Q: What is the target, and where does the binder sit on it?

A: It is inorganic pyrophosphatase from Verrucomicrobiota, or possibly one domain of it. The site combines helical segments with a neighbouring strand and short loops. All structures and outcomes here are computed rather than measured, so real binding may differ.

Q: The target sequence is: MSLVNRIPIGKESPDVINCIIEIPKDTNAKYEYDEDLDIFRLNRCLYSSMRYTSSYGFIPQTFALDNDPLDIVIYNNIPIQTGTLVEVKPIAVLDMTDNGDEDYKIVGVPTSQVREYKSLRDLDAHWVTTTANFFSHYKSLENKEVEVKGWLSKTAAKKIINNAHRRWCDLLHNG

The starting minibinder, 63 residues long, is: MSEEQRRYIASLLRAFLQDVEDELEKIEEENDGEDAEELKAAKIAKSKERYVEFAEELEEAFQ

Computed backbone of the complex, before any changes:
Amino acid sequence: MSLVNRIPIGKESPDVINCIIEIPKDTNAKYEYDEDLDIFRLNRCLYSSMRYTSSYGFIPQTFALDNDPLDIVIYNNIPIQTGTLVEVKPIAVLDMTDNGDEDYKIVGVPTSQVREYKSLRDLDAHWVTTTANFFSHYKSLENKEVEVKGWLSKTAAKKIINNAHRRWCDLLHNG
Amino acid sequence: MSEEQRRYIASLLRAFLQDVEDELEKIEEENDGEDAEELKAAKIAKSKERYVEFAEELEEAFQ
Repeated sequence: MSLVNRIPIGKESPDVINCIIEIPKDTNAKYEYDEDLDIFRLNRCLYSSMRYTSSYGFIPQTFALDNDPLDIVIYNNIPIQTGTLVEVKPIAVLDMTDNGDEDYKIVGVPTSQVREYKSLRDLDAHWVTTTANFFSHYKSLENKEVEVKGWLSKTAAKKIINNAHRRWCDLLHNG
Repeated sequence: MSEEQRRYIASLLRAFLQDVEDELEKIEEENDGEDAEELKAAKIAKSKERYVEFAEELEEAFQ
């Protein structure tokens, strides 16, 4: 059973959820979880010189409309190793599309953080601008049409997570 | 500042206001009348101050 199905979303979902890190902050190596092999693979390096502004991963027991688990970025200042389980509080969403398809990035803050971050208003303005710029451009050399539409609230993040978890539950029962 | 940057700032400020509205609603649900009004008034005052500050920080970050 893959990490997507084996690792629980968390008993306090959507207020507190688990996520699994794929790509550490500050790397251009696009690691991706291979569900069939139950292992992390190097997919490619980004074609640009850009680096992930935050550690990036997925939320287990979720099914987004693009047939993959929901994506998440971790608001902190250190890289988190590939395969690490992190418990987070969702606080925002980067609303974007990839070739017209919904491609949300949930923003989560580790529950282990000493400083409490409660919502979008607590985020560093520079991080906000550089993260939006990163996702707007990181695939620019790959003939992909990415549109960053803006940011959504903590309440929107929790609704998106709940809907994706419900879709995962439905998939498990029907398929 | 570009139109794209203005759109990002506007979306963040809208999301900020949505967070505040949700907090006020939760205060109303969890507190008695006079206590709720006092807590809401304090939240509104603090939020107005932070809104202006955050908008200025965002505009500066794009310069």

How do they meet?

A: The binder's first helix lies along target residues V148 to T155, and its second faces target A125 and T129. Both approach target R121. Each step is compared with the parent sequence, meaning the best design so far.

Q: Binder S11 rests on target G150 and hydrogen bonds to the W151 backbone, while binder L58 touches target A125. How does S11Q with L58Y compare with the parent sequence?

A: It probably underperforms, and no reliable pose emerges. Either larger side chain may crowd the interface, but their effects cannot be separated.

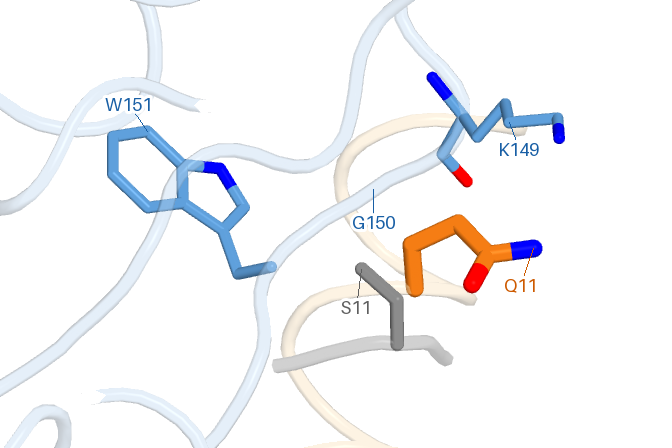
S11Q is shown with the old side chain gray, the new one orange, and target K149, G150 and W151 blue. Here and below, any dashes link polar atoms that lie close in one sampled model; the description keeps to bonds found in a majority of the models.

Q: Binder A15 sits against target L152 and S153. Where does A15G rank?

A: Below the parent sequence in predicted binding, with its placement uncertain. Glycine removes the methyl group and favors a helix less, and either could matter.

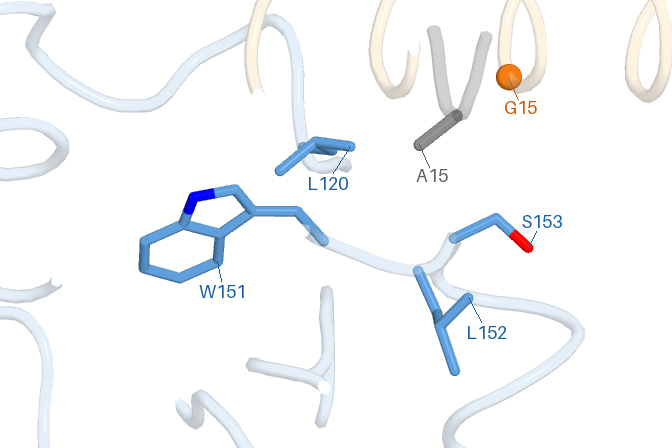
A15G is shown with target L120, W151, L152 and S153.

Q: Binder E57, on the second helix, only grazes target A125. Should E57D go into affinity maturation?

A: No; it is predicted to undermine binding, and gives no dependable pose. So marginal a contact does not explain that, though aspartate's lower helix propensity might.

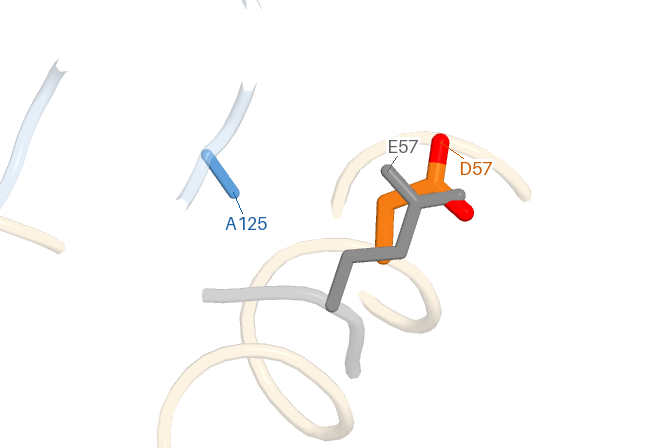
E57D is shown beside target A125.

Q: Binder K43, on the second helix, puts a positive charge near target R121. How would K43S change engagement?

A: It strengthens predicted engagement and joins the parent sequence. S43 makes no lasting target contact, so relief of charge repulsion is the likely reason. Elsewhere, binder Y8 trades target S136 and V148 for packing and a hydrogen bond with W151. Binder D19 gains target S119, and binder F54 leaves R121.

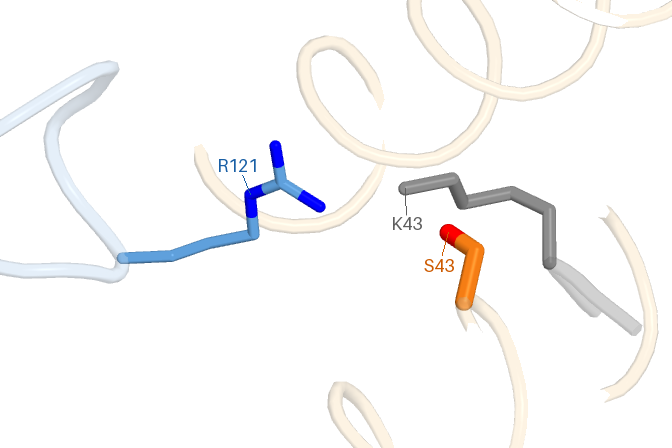
K43S is shown beside target R121.

Q: Binder E23 forms a salt bridge with target R121, and binder F54 now lies on target A125. Can E23L with F54V out-bind the parent sequence?

A: No, it is predicted to fall far short, with no clear docking arrangement. Losing a charge pair and shrinking a large hydrophobic side chain could both contribute.

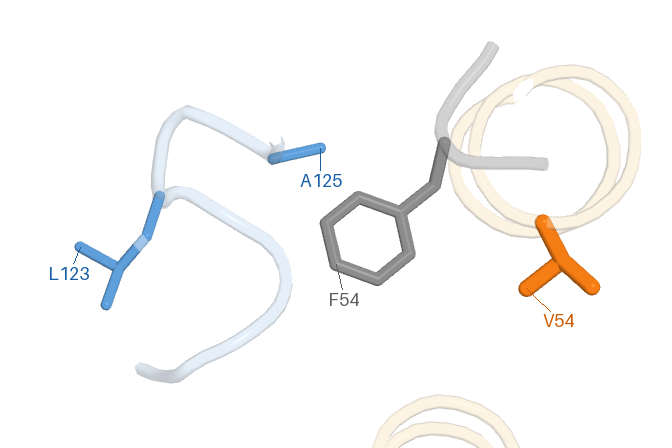
F54V is overlaid on the parent pose with target L123 and A125.

Q: Binder D22 hydrogen bonds to target T155. Is D22S better, worse or the same?

A: Worse in the prediction, and its contacts are unresolved. Serine may be too short to keep that bond.

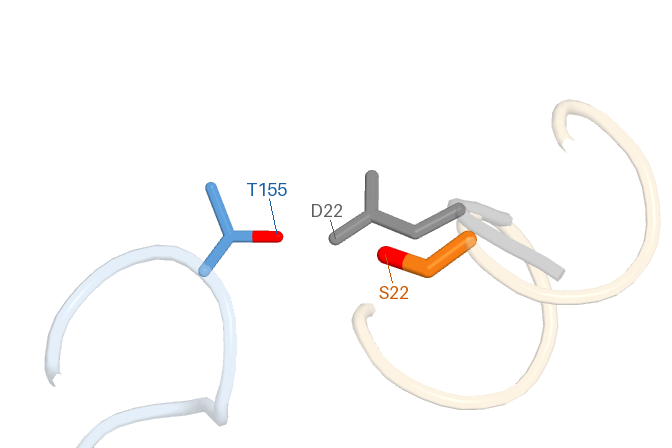
D22S is overlaid on the parent pose beside target T155.

Q: Binder Y8 contacts target A132 and W151, hydrogen bonding to the latter, and binder F16 leans on target R121. How do Y8R and F16R together affect the binder?

A: The variant probably underperforms by a wide margin, and cannot be placed reliably. Two aromatic rings give way to positive charges, one beside R121, so lost packing and repulsion are both plausible.

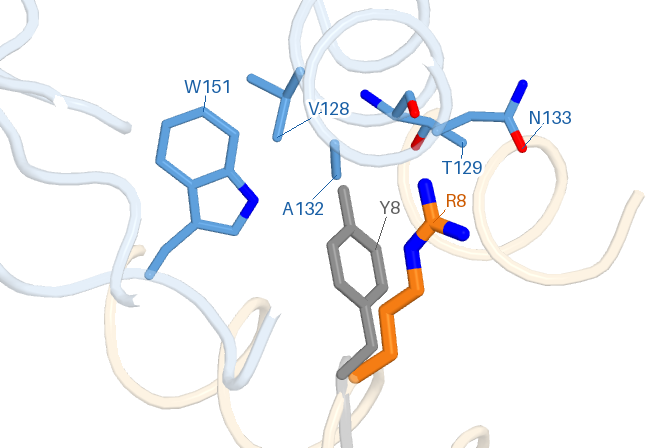
Y8R is overlaid on the parent pose with target V128, T129, A132, N133 and W151.

Q: Binder D19 touches target S119, R121 and S153 and hydrogen bonds to the K154 backbone. Binder F54 meets target A125. How does D19W with F54L rank?

A: Far below the parent sequence in predicted binding, without a trustworthy pose. Tryptophan is probably a poor fit for that polar niche, although F54L may share the blame.

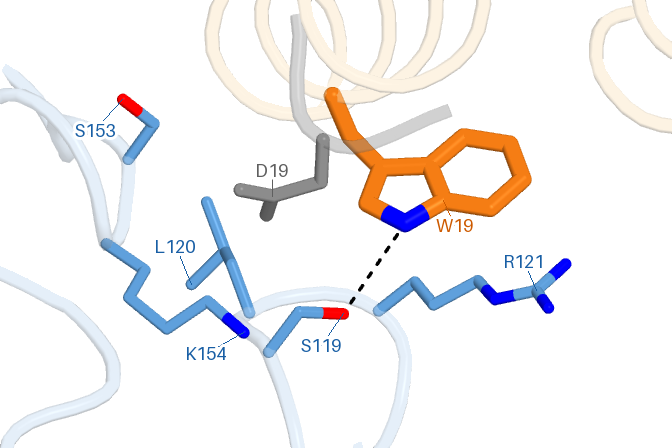
D19W is shown with target S119, R121, S153 and K154.

Q: D19T alters that same niche, and E57I replaces a binder glutamate now resting on target A125. Is this pair worth taking into maturation?

A: No; it is expected to undermine binding severely, and its geometry is unclear. Threonine lacks aspartate's charge, and both new side chains branch near the backbone, which may strain the helices.

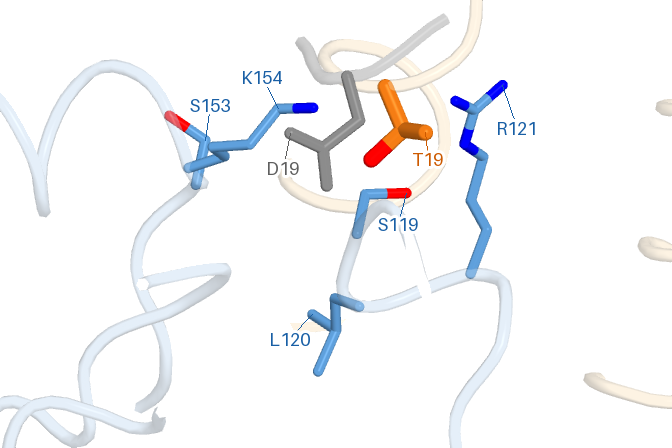
D19T is overlaid on the parent pose with target S119, R121, S153 and K154.

Q: What would D22L do to engagement, given the binder aspartate's hydrogen bond to target T155?

A: It weakens modelled engagement, leaving no firm pose. Leucine's side chain cannot hydrogen bond. Since serine also loses, this position seems to prefer the carboxylate.

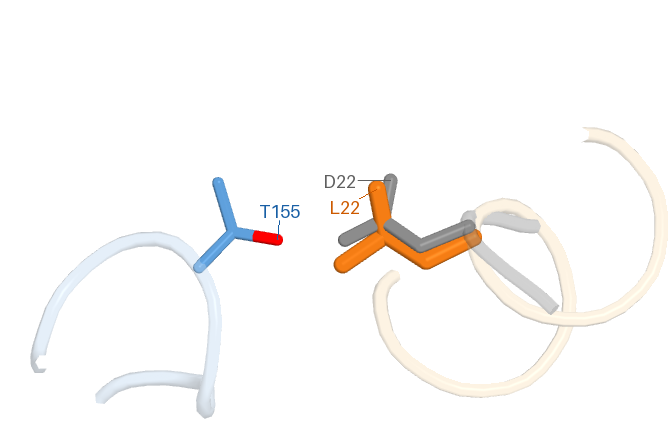
D22L is overlaid on the parent pose beside target T155.

Q: E23Q changes the binder's salt-bridge partner for target R121. Can it out-bind the parent sequence?

A: No, it falls short in the prediction, and its contacts cannot be assigned. Glutamine is about the size of glutamate but neutral, which suggests that the charge matters.

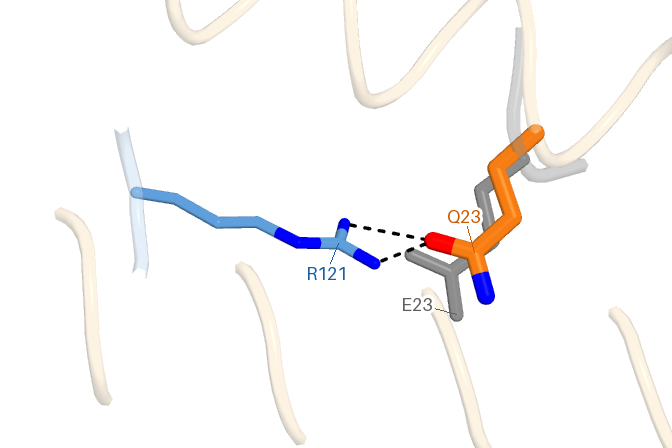
E23Q is shown beside target R121.

Q: Is D19S alone better, worse or the same, where the binder aspartate bonds to the target K154 backbone?

A: Worse, as computed, with no settled placement. This isolates position 19, where aspartate's reach and negative charge probably suit both the backbone and nearby R121.

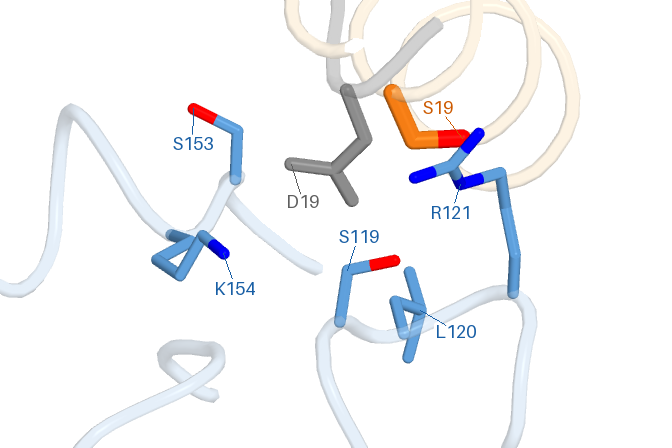
D19S is overlaid on the parent pose with target S119, R121, S153 and K154.

Q: Binder Y8 still lies against target A132 and hydrogen bonds to W151. How does Y8W compare with the parent sequence?

A: It probably outperforms it by a large margin, and is carried forward. W8 spreads across target A132, N133, S136 and V148 and hydrogen bonds to the V148 backbone. The larger ring seems to span helix and strand while keeping a hydrogen bond donor.

Elsewhere, binder L58 gains target A125 and V128, and binder A61 gains A125. Binder D19 and V20 lose touch with target R121, and binder R50 loses a bond to the target L123 backbone.

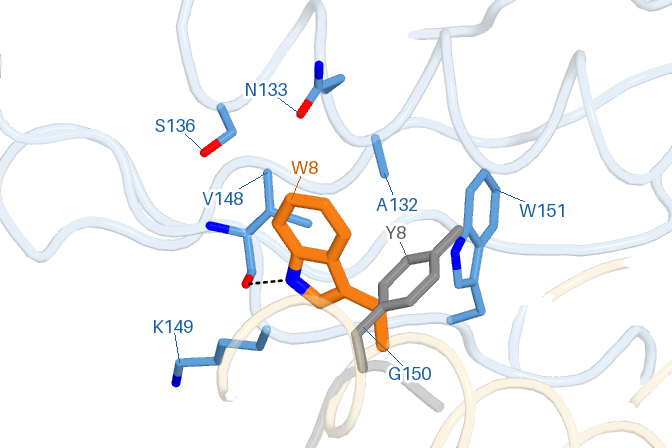
Y8W is shown with target A132, N133, S136, V148 and W151.

Q: Binder A61, near the end of the second helix, touches target A125 and T129. Where does A61G rank?

A: Below the parent sequence in predicted binding. G61 holds no stable contact, binder A15 loses target S153, and binder L58 loses target V128. Binder E57 gains packing and a backbone hydrogen bond at target A125, but nears the like charge of target D124. The missing methyl group and a looser helix may explain the decline.

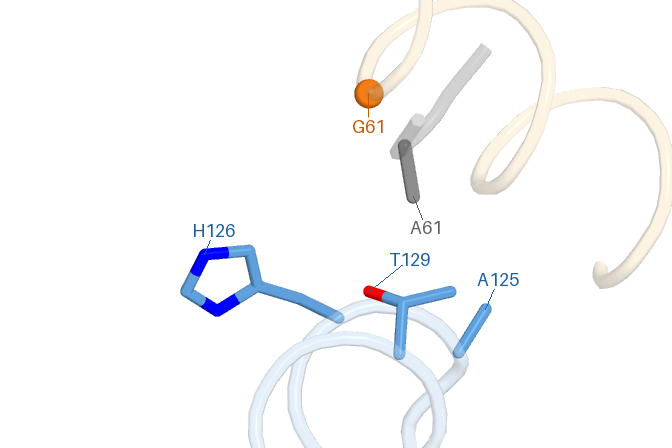
A61G is shown with target A125, H126 and T129.

Q: Binder L12 contacts target L120, V128 and W151, and binder L58 contacts A125 and V128. Should L12A with L58M go into maturation?

A: Yes; the pair is predicted to boost binding, and both enter the parent sequence. A12 keeps only W151, while M58 lies on target A125 and T129. Binder F54 reaches V128, V20 regains R121, and R50 recovers its bond to the L123 backbone. Binder F16 loses target L120, and A61 loses A125. A smaller residue beside a flexible one may let the helices settle differently, but neither replacement can be credited alone.

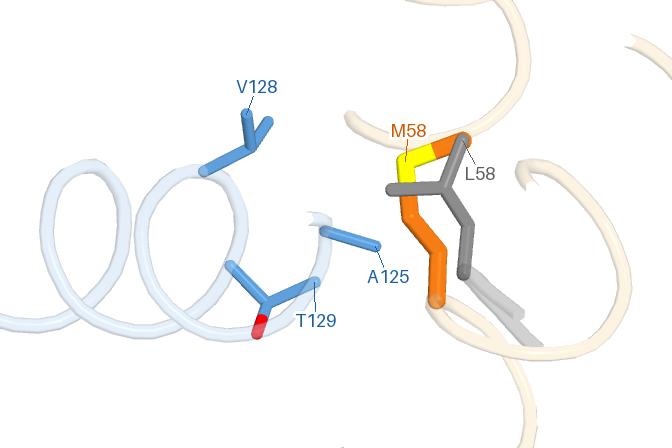
L58M is shown with target A125, V128 and T129.

Q: Binder A15 nestles against target L152 and S153, and binder R50 hydrogen bonds to the backbones of target R121 and L123. Can A15Y with R50L out-bind the parent sequence?

A: No, it is expected to fall far short, and no convincing complex appears. Tyrosine may not fit alanine's space, and leucine cannot supply arginine's hydrogen bonds.

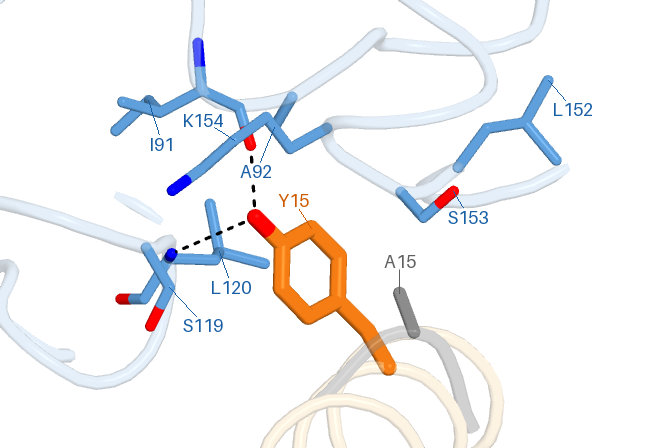
A15Y is shown with target residues including L120, L152, S153 and K154.

Q: Binder F16 and E23 both meet target R121, through packing and a salt bridge respectively. Is F16L with E23Q better, worse or the same?

A: Worse, by prediction. L16 still touches R121, and Q23 hydrogen bonds to it. Binder R50 gains packing there as V20 loses it, and binder M58 adds target V128. Losing the salt bridge is a likely cause, given E23Q alone, while F16L's share is unknown.

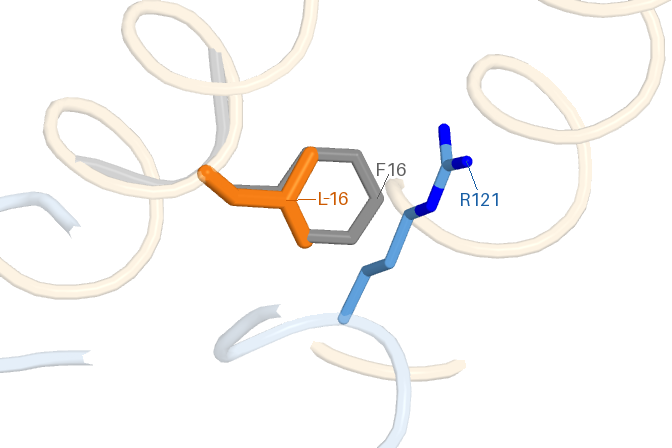
F16L is shown beside target R121.

Q: Binder S11 sits on target G150 and bonds to the W151 backbone. How would S11M change engagement?

A: It weakens predicted engagement. M11 keeps the G150 contact but loses the hydrogen bond. Serine's small hydroxyl probably suits this close approach to the strand, which also fits the variant containing S11Q.

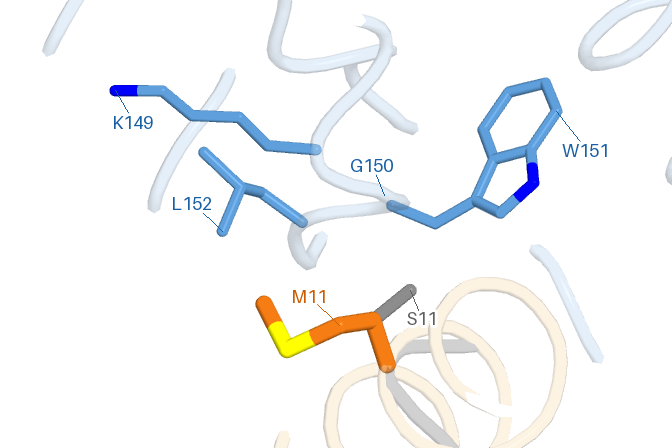
S11M is shown with target K149, G150, W151 and L152.

Q: Which design ranks highest overall?

A: The one carrying Y8W, L12A, K43S and L58M, whose predicted binding is far better than the start's and whose interface is modelled with confidence. Its sequence is: MSEEQRRWIASALRAFLQDVEDELEKIEEENDGEDAEELKAASIAKSKERYVEFAEEMEEAFQ

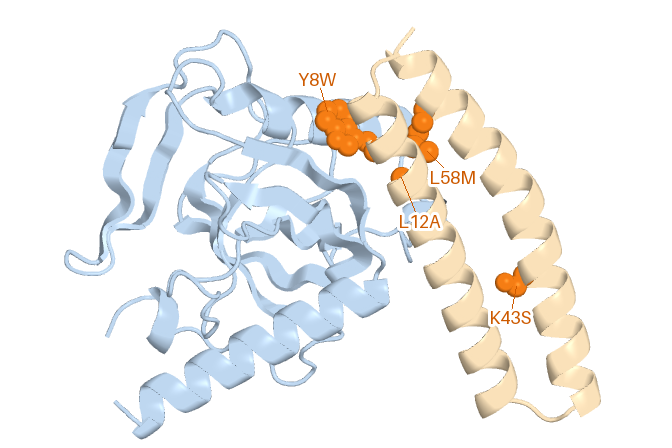
The final complex shows the target in pale blue, the binder in pale orange, and side chains that differ from the start as orange spheres.

Q: What does this target want from a binder?

A: Along the binder's first helix, the predictions favor tryptophan at 8 to bridge the target's helix and strand, serine at 11 to bond to the W151 backbone, and alanine at 15 against L152 and S153. They then favor acidic side chains: D19 for the target's K154 backbone, D22 for T155, and E23 for R121.

On the second helix, they favor neutral serine over lysine at 43, and hydrophobic packing from F54, M58, A61 and F62 across target A125, V128 and T129. M58 and A12 are supported only as a pair. F54 and the backbone-bonding R50 look useful, though neither is changed alone.

The predictions argue against positive charge crowding target R121, removing those first-helix carboxylates, bulk at 11 and probably 15, and residues that weaken a helix, such as glycine at 15 or 61 and aspartate at 57.